Student: The target is a DUF2591 domain-containing protein from Pseudomonas: MMRYQTVELNDLEGWWLDYVIAGEVCEYGTNVSWRPGGYGADLTISVRKGPWKKFSPSTLWADAGPLIEEFRISLKHFDQGGWEASLESGESFTHHFPLIAAMKVLAMSKDKDGFQIQMYS

The starting binder is a nanobody, numbered sequentially along its chain: EVQLVESGGGLVQPGGSLRLSCAASGRTISSYNMGWFRQAPGQEREFVALIRRYRGRTDYSDSAKGRFTISRDNAKNTVYLQMNSLKPEDTGVYFCAAGRSVFSEFGYWGQGTQVTVSS

Computed backbone of the complex, before any changes:
Amino acid sequence: MMRYQTVELNDLEGWWLDYVIAGEVCEYGTNVSWRPGGYGADLTISVRKGPWKKFSPSTLWADAGPLIEEFRISLKHFDQGGWEASLESGESFTHHFPLIAAMKVLAMSKDKDGFQIQMYS
Amino acid sequence: EVQLVESGGGLVQPGGSLRLSCAASGRTISSYNMGWFRQAPGQEREFVALIRRYRGRTDYSDSAKGRFTISRDNAKNTVYLQMNSLKPEDTGVYFCAAGRSVFSEFGYWGQGTQVTVSS
């Protein structure tokens, strides 16, 4: 049985946030891998045994943009330098970085059980 | 602990339709990714359809695309598989499955319901 760590929304950072988003948006059968990096792991994915590619919607606009468009995520800048991301359904999340706000609001759940992150075996 | 019970299987002619139901108890399905798998005799269990807990995004196997539709009714705690344009190769036992992890195998399975497509 694989090991999992339960993580709350406020604690989703770096590749953990990208991991949760990948699970919500990638095709069934997508493989995922990660390796240590300078500020955490790099998350990579392979769709149907295709080439491995980096997936970092929390930091890369090229990865986030299609998701922002698909899910109609609104972004609003505040004078204090923060960003609010919101969905048409009414959820919102505020963060200093706009892509983190966007991916956090996309990951939001009313479920109190948190997010399960696959750990090394 | 979530318990899953499938129903709606049966014998149908090629070109026909069936609607499978998966009634869940113990926990609400809103907390799970829900899927349908099938298994023919002598073959490995294969993926048919998935509906994700967030935003209801769906995936289908190549053989199911365009013919099958997965849906869920959170109020009835039930997942459905609408199967149209059925073919003999769709014959098998159909299993409902539930999972919480974004990339893990499904952890909870029903007993299965038999679907037979033959003239």

Where do they meet?

Tutor: All structures and outcomes here come from computer predictions of the interface, not from measurement. The site centres on the target's helix and loop from Tyr19 to Tyr28. The binder's CDR3 lies against that helix, its framework Phe37 and Phe47 meet Tyr28, and its arginines reach the target's Glu70, Glu91, Asp111 and Asp113.

Student: In the first round, does S101R in CDR3 leave the target more firmly bound?

Tutor: No, less firmly, by prediction. The binder's Ser101 only grazes target Tyr4 and Tyr19, and with arginine the model cannot place the binder reliably. A long, charged side chain may not fit there. The start remains our working design.

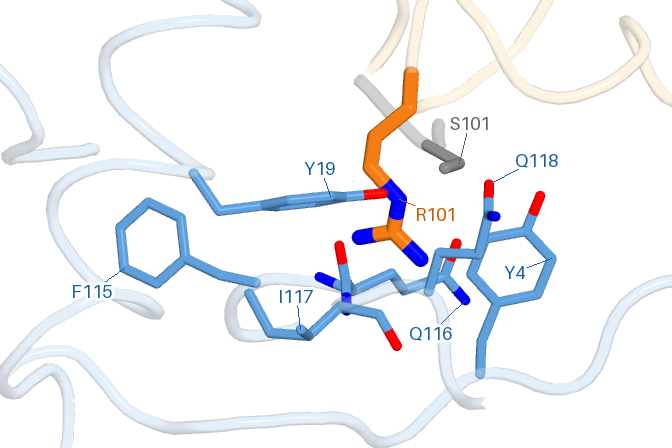
S101R overlaid on the earlier pose near target Tyr4 and Tyr19, with the old side chain gray, the new one orange and target residues blue. The close-ups each come from a single predicted structure, whose polar contacts are dashed; only those that persist from model to model count as bonds in the text.

Student: My colleague thinks V102A, next door, binds more poorly. Is that true?

Tutor: No, predicted binding is comparable. The binder's Val102 rests on target Tyr19 and Gly23, while alanine just brushes Gly23. Binder Phe103 picks up target Thr30, which may compensate. We keep valine.

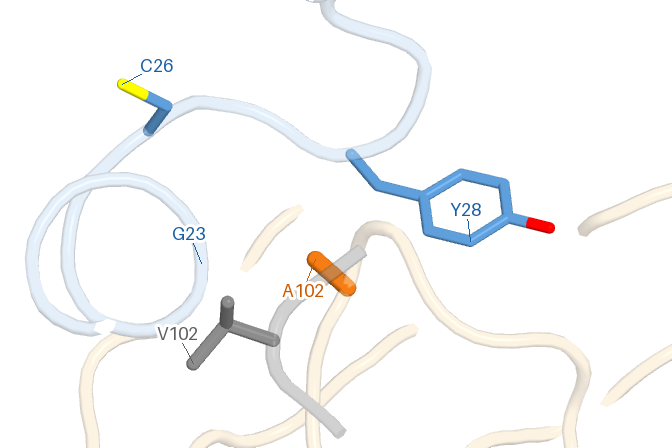
V102A near target Gly23, Cys26 and Tyr28, with the old binder overlaid on the new pose.

Student: Does S101T damage the interface?

Tutor: No, modelled binding holds. Threonine skims target Gly23 instead of the two tyrosines, and binder Arg55 loses its salt bridge to target Glu91. A small side chain seems tolerable here, but serine stays.

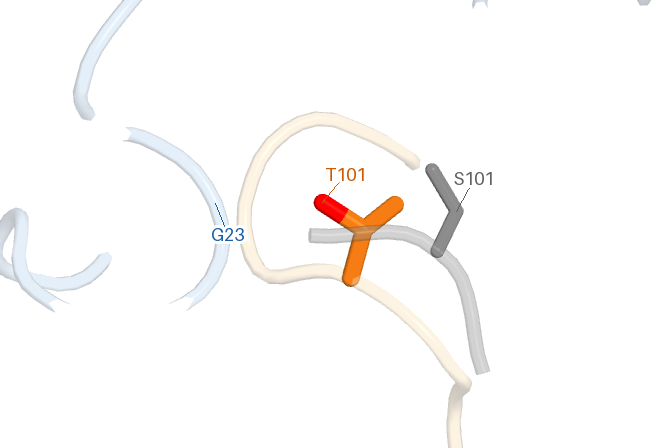
S101T beside target Gly23, with the old binder overlaid on the new pose.

Student: Is R100N, also in CDR3, deleterious?

Tutor: No, it is predicted to be neutral. The binder's Arg100 forms salt bridges with target Asp111 and Asp113, whereas asparagine hardly reaches Gln116. Those bridges apparently add little, perhaps because water competes for the charges. The swap is not kept.

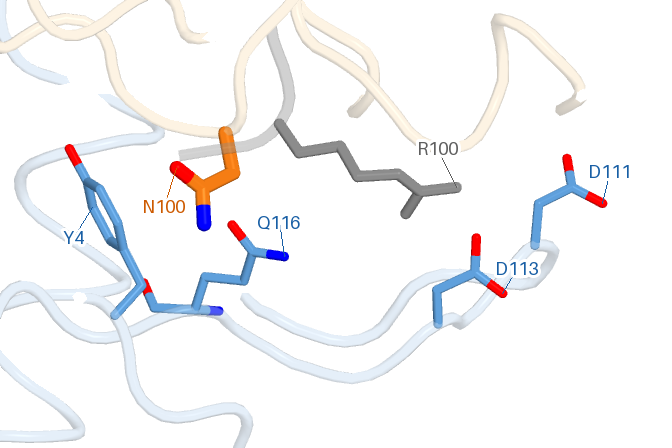
R100N with target Tyr4, Asp111, Asp113 and Gln116.

Student: Gain, loss or no change from Y54N, R55Y and R57N together in CDR2?

Tutor: A predicted loss, with no dependable pose. Originally, binder Tyr54 lies against target Glu24, Ser109 and Phe115, while Arg55 and Arg57 pair with target Glu91 and Glu70 and hydrogen-bond to backbone. Removing two positive charges from an acidic patch could hurt, but no swap can be singled out.

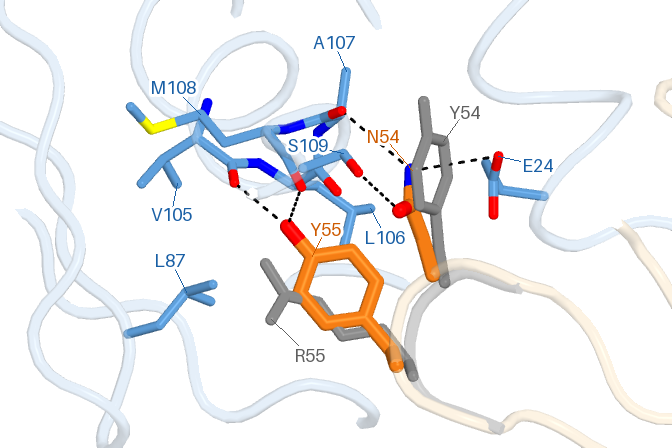
R55Y and Y54N near target Glu24, Leu87 and Val105 through Ser109.

Student: Does F106V in CDR3 improve binding?

Tutor: No, it is roughly neutral in the prediction. The binder's Phe106 scarcely meets target Tyr28, and valine makes no lasting contact, so the ring seems dispensable. We still work from the start.

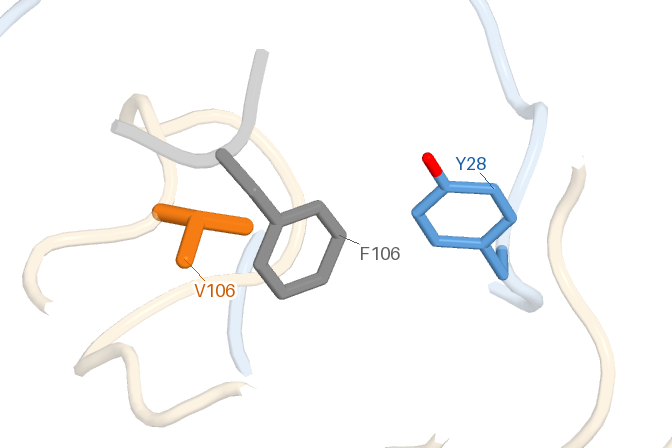
F106V beside target Tyr28.

Student: Do L50W, R52Q and S101Y together give a firmer hold?

Tutor: No, a weaker one is predicted, and the pose becomes uncertain. In CDR2, binder Leu50 sits against target Tyr28, and Arg52 hydrogen-bonds to the backbone of target Gly23, Glu24 and Cys26. Glutamine is shorter and uncharged, and the two new rings may crowd the interface, though these effects cannot be separated.

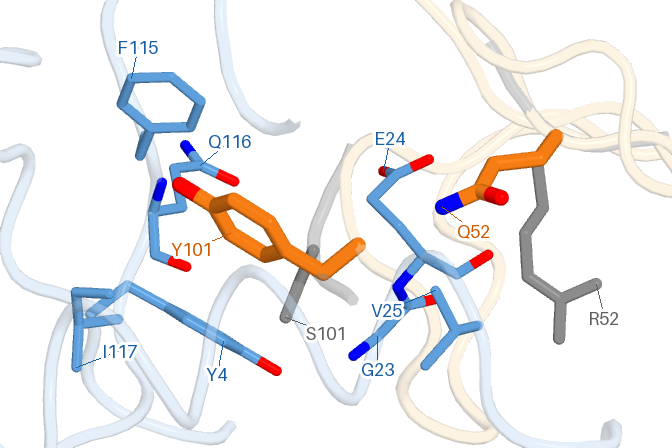
R52Q and S101Y overlaid on the earlier pose near target Tyr4, Gly23, Glu24 and Val25.

Student: My colleague expects poorer binding from R53Y, Y54D and R100I combined. Do you agree?

Tutor: Yes, so does the prediction, which settles on no trustworthy pose. Binder Arg53 only grazes target Glu24 and Gly114, but the set also removes Tyr54's packing and Arg100's bridges. Losing two arginines and adding aspartate near target Glu24 may create repulsion. We leave all three out.

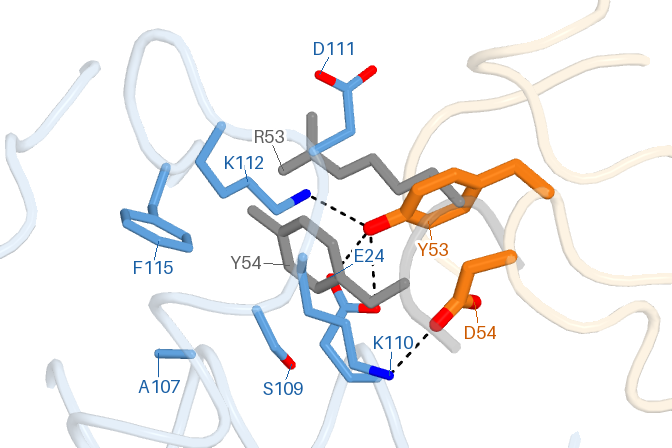
Y54D and R53Y near target Glu24, Ser109, Asp111 and Phe115.

Student: Does F106P harm the interface?

Tutor: No, it is predicted to benefit binding, and it joins the working design. Like valine, proline has no persistent target contact, but now the pose shifts. Binder Arg52 trades backbone bonds at target Gly23 and Glu24 for one at Val25, and Arg55 gains one at Glu70. Proline restricts the backbone, so it may act by shaping CDR3.

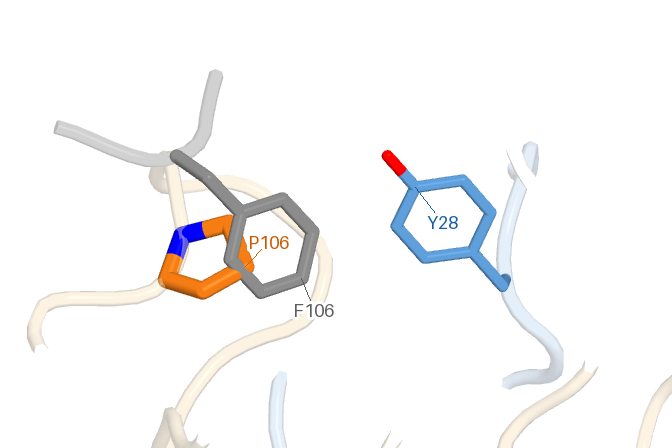
F106P beside target Tyr28.

Student: Is N33H in CDR1 deleterious?

Tutor: Yes, in the model. The binder's Asn33 is barely in reach of target Gly23, while histidine bonds to that backbone and leans on Glu24. Elsewhere, binder Tyr54 leaves target Phe71 and Arg55 loses its bond to Glu70. Those losses may outweigh the local gain, and the swap is set aside.

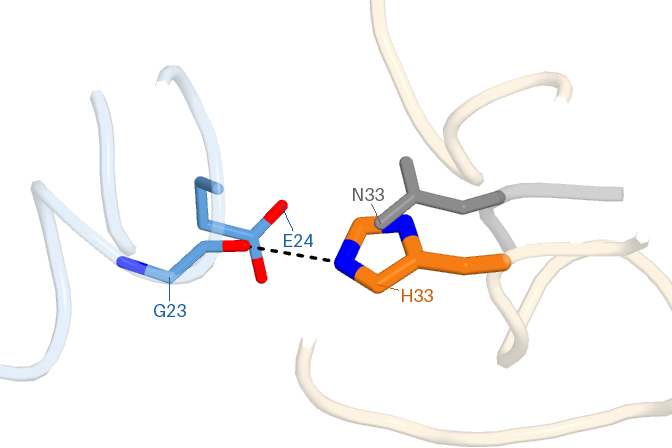
N33H with target Gly23 and Glu24.

Student: Gain, loss or no change from D59L in CDR2?

Tutor: A large predicted loss, with no reliable pose. The binder's Asp59 sits near the like charge of target Glu27, but it also hydrogen-bonds to the backbone of Tyr28. Leucine's side chain cannot do that, which may matter more than relieving the repulsion. Aspartate stays.

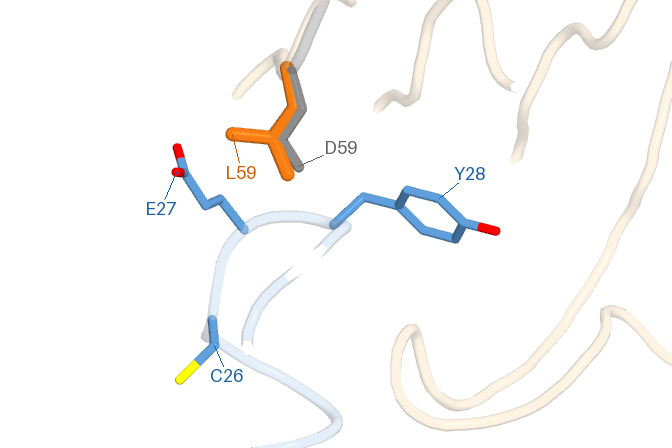
D59L overlaid on the earlier pose beside target Cys26, Glu27 and Tyr28.

Student: Does N33H combined with Y54H and F103I improve binding?

Tutor: Yes, by prediction, and all three are carried forward. Binder His33 hydrogen-bonds to target Glu24 as well as the Gly23 backbone. His54 keeps tyrosine's contacts with target Phe71 and Leu106 but releases Glu24. Ile103 covers target Tyr19, Ala22, Gly23 and Val32 as phenylalanine did, missing only Thr30. Since N33H alone fares worse, context matters. Perhaps the smaller ring at 54 leaves Glu24 to His33, but the credit belongs to the set.

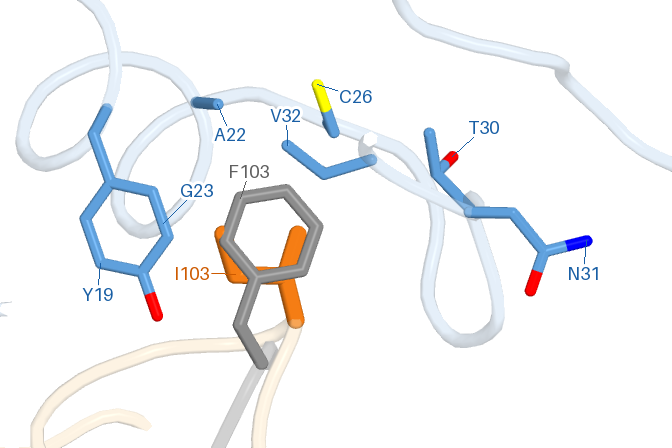
F103I among target Tyr19, Ala22, Gly23, Thr30 and Val32.

Student: Does G99I in CDR3 leave the target more firmly bound?

Tutor: Yes, more firmly in the model, so it enters the working design. The binder's Gly99 has no stable contact, whereas isoleucine packs against target Tyr28, and binder Val102 gains Glu27 and Tyr28. Burying more of that ring plausibly outweighs the backbone bonds lost by binder His33 and Asp59.

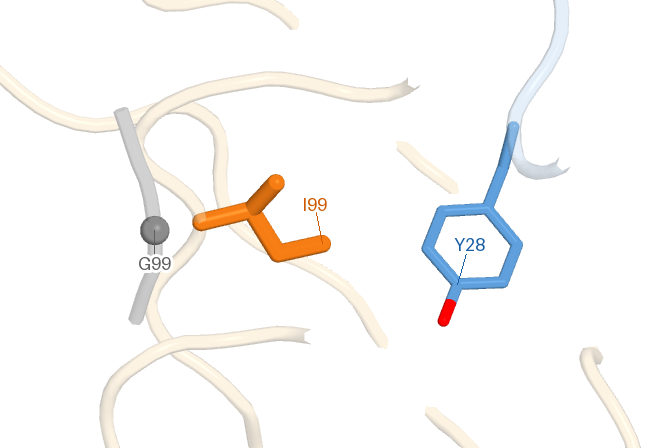
G99I beside target Tyr28.

Student: Is my colleague correct that R100K binds more poorly?

Tutor: No, computed binding is comparable. Binder Arg100 now only skims the target, and lysine makes a salt bridge with target Asp111. As with asparagine earlier, bridging here seems to matter little. Arginine remains.

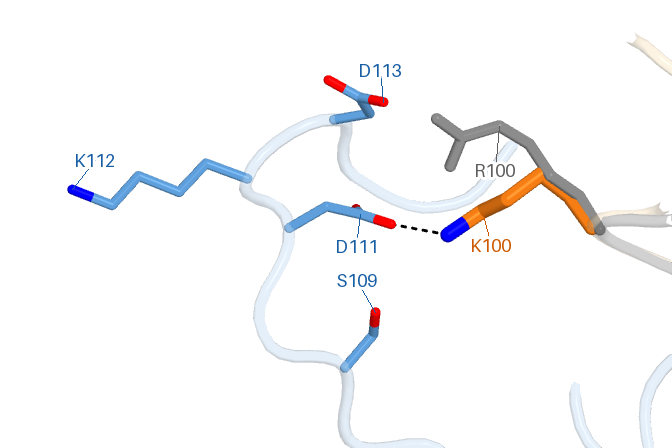
R100K with target Ser109, Asp111, Lys112 and Asp113.

Student: Do R55G, R100K and P106A together damage the interface?

Tutor: Yes, predicted binding suffers. Binder Arg55 now rests on target Arg72, despite their like charges, and pairs with Glu88, while binder Pro106 has come to lie on target Tyr28. Glycine and alanine give up those contacts, though Lys100 bonds to target Ser109 and Asp111. R100K alone is neutral, so suspicion falls on the other two swaps. None is kept.

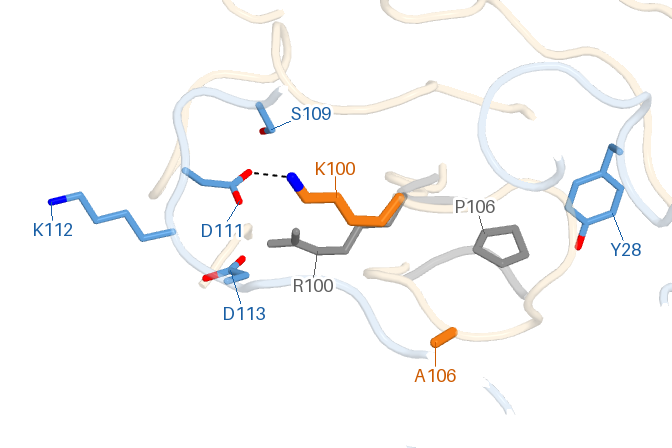
R100K and P106A with target Tyr28, Ser109 and Asp111.

Student: Is R53I in CDR2 deleterious?

Tutor: Yes, severely so in the prediction. Once peripheral, binder Arg53 now forms a salt bridge with target Glu24 and hydrogen-bonds to the backbone of Leu106, Ala107 and Met108. Isoleucine merely rests against target Lys110. Arginine's charged tip probably suits the carbonyls exposed at that helix end, which a hydrocarbon cannot satisfy.

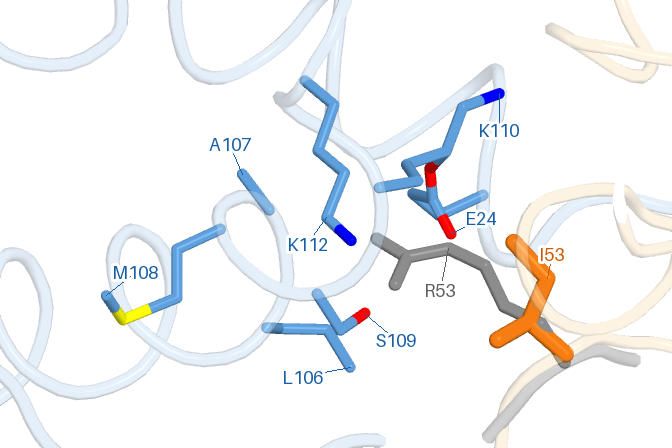
R53I near target Glu24, Leu106, Ala107, Met108 and Lys110.

Student: Which design comes out best overall?

Tutor: The one carrying N33H, Y54H, G99I, F103I and F106P. It is predicted to bind far better than the start, with a confidently modelled interface: EVQLVESGGGLVQPGGSLRLSCAASGRTISSYHMGWFRQAPGQEREFVALIRRHRGRTDYSDSAKGRFTISRDNAKNTVYLQMNSLKPEDTGVYFCAAIRSVISEPGYWGQGTQVTVSS

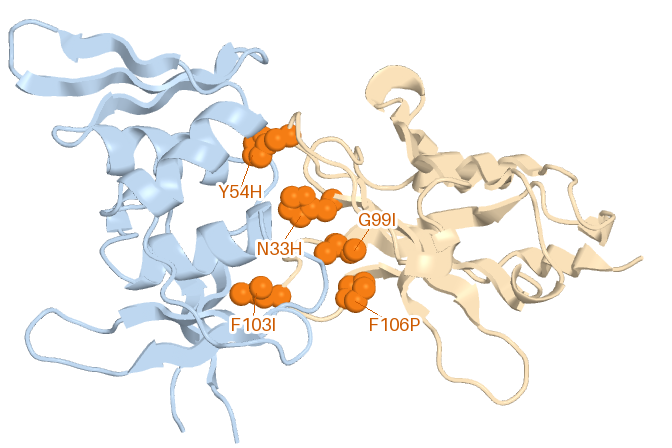
The whole final complex, with the target pale blue, the binder pale orange and side chains that differ from the start as orange spheres.

Student: What does this target want from a binder?

Tutor: The predictions favor nonpolar cover for target Tyr28, supplied by binder Phe37, Phe47, Ile99, Val102 and Pro106, with Ile103 against the neighbouring helix. Proline at binder 106 may also help shape the loop.

They also favor positive hydrogen-bond donors in CDR2. Binder Arg53 has the clearest support, engaging target Glu24 and the backbone from Leu106 to Met108. Binder Arg52 holds the target backbone from Glu24 to Cys26, while Arg55 and Arg57 pair with target Glu88 and Glu70, though these three are only ever changed in groups. Histidine at binder 33 is favored in company with His54 and Ile103, and position 100 tolerates several polar side chains.

The predictions argue against nonpolar replacements for binder Arg53 or Asp59, bulky side chains at 101, and stripping positive charge from CDR2.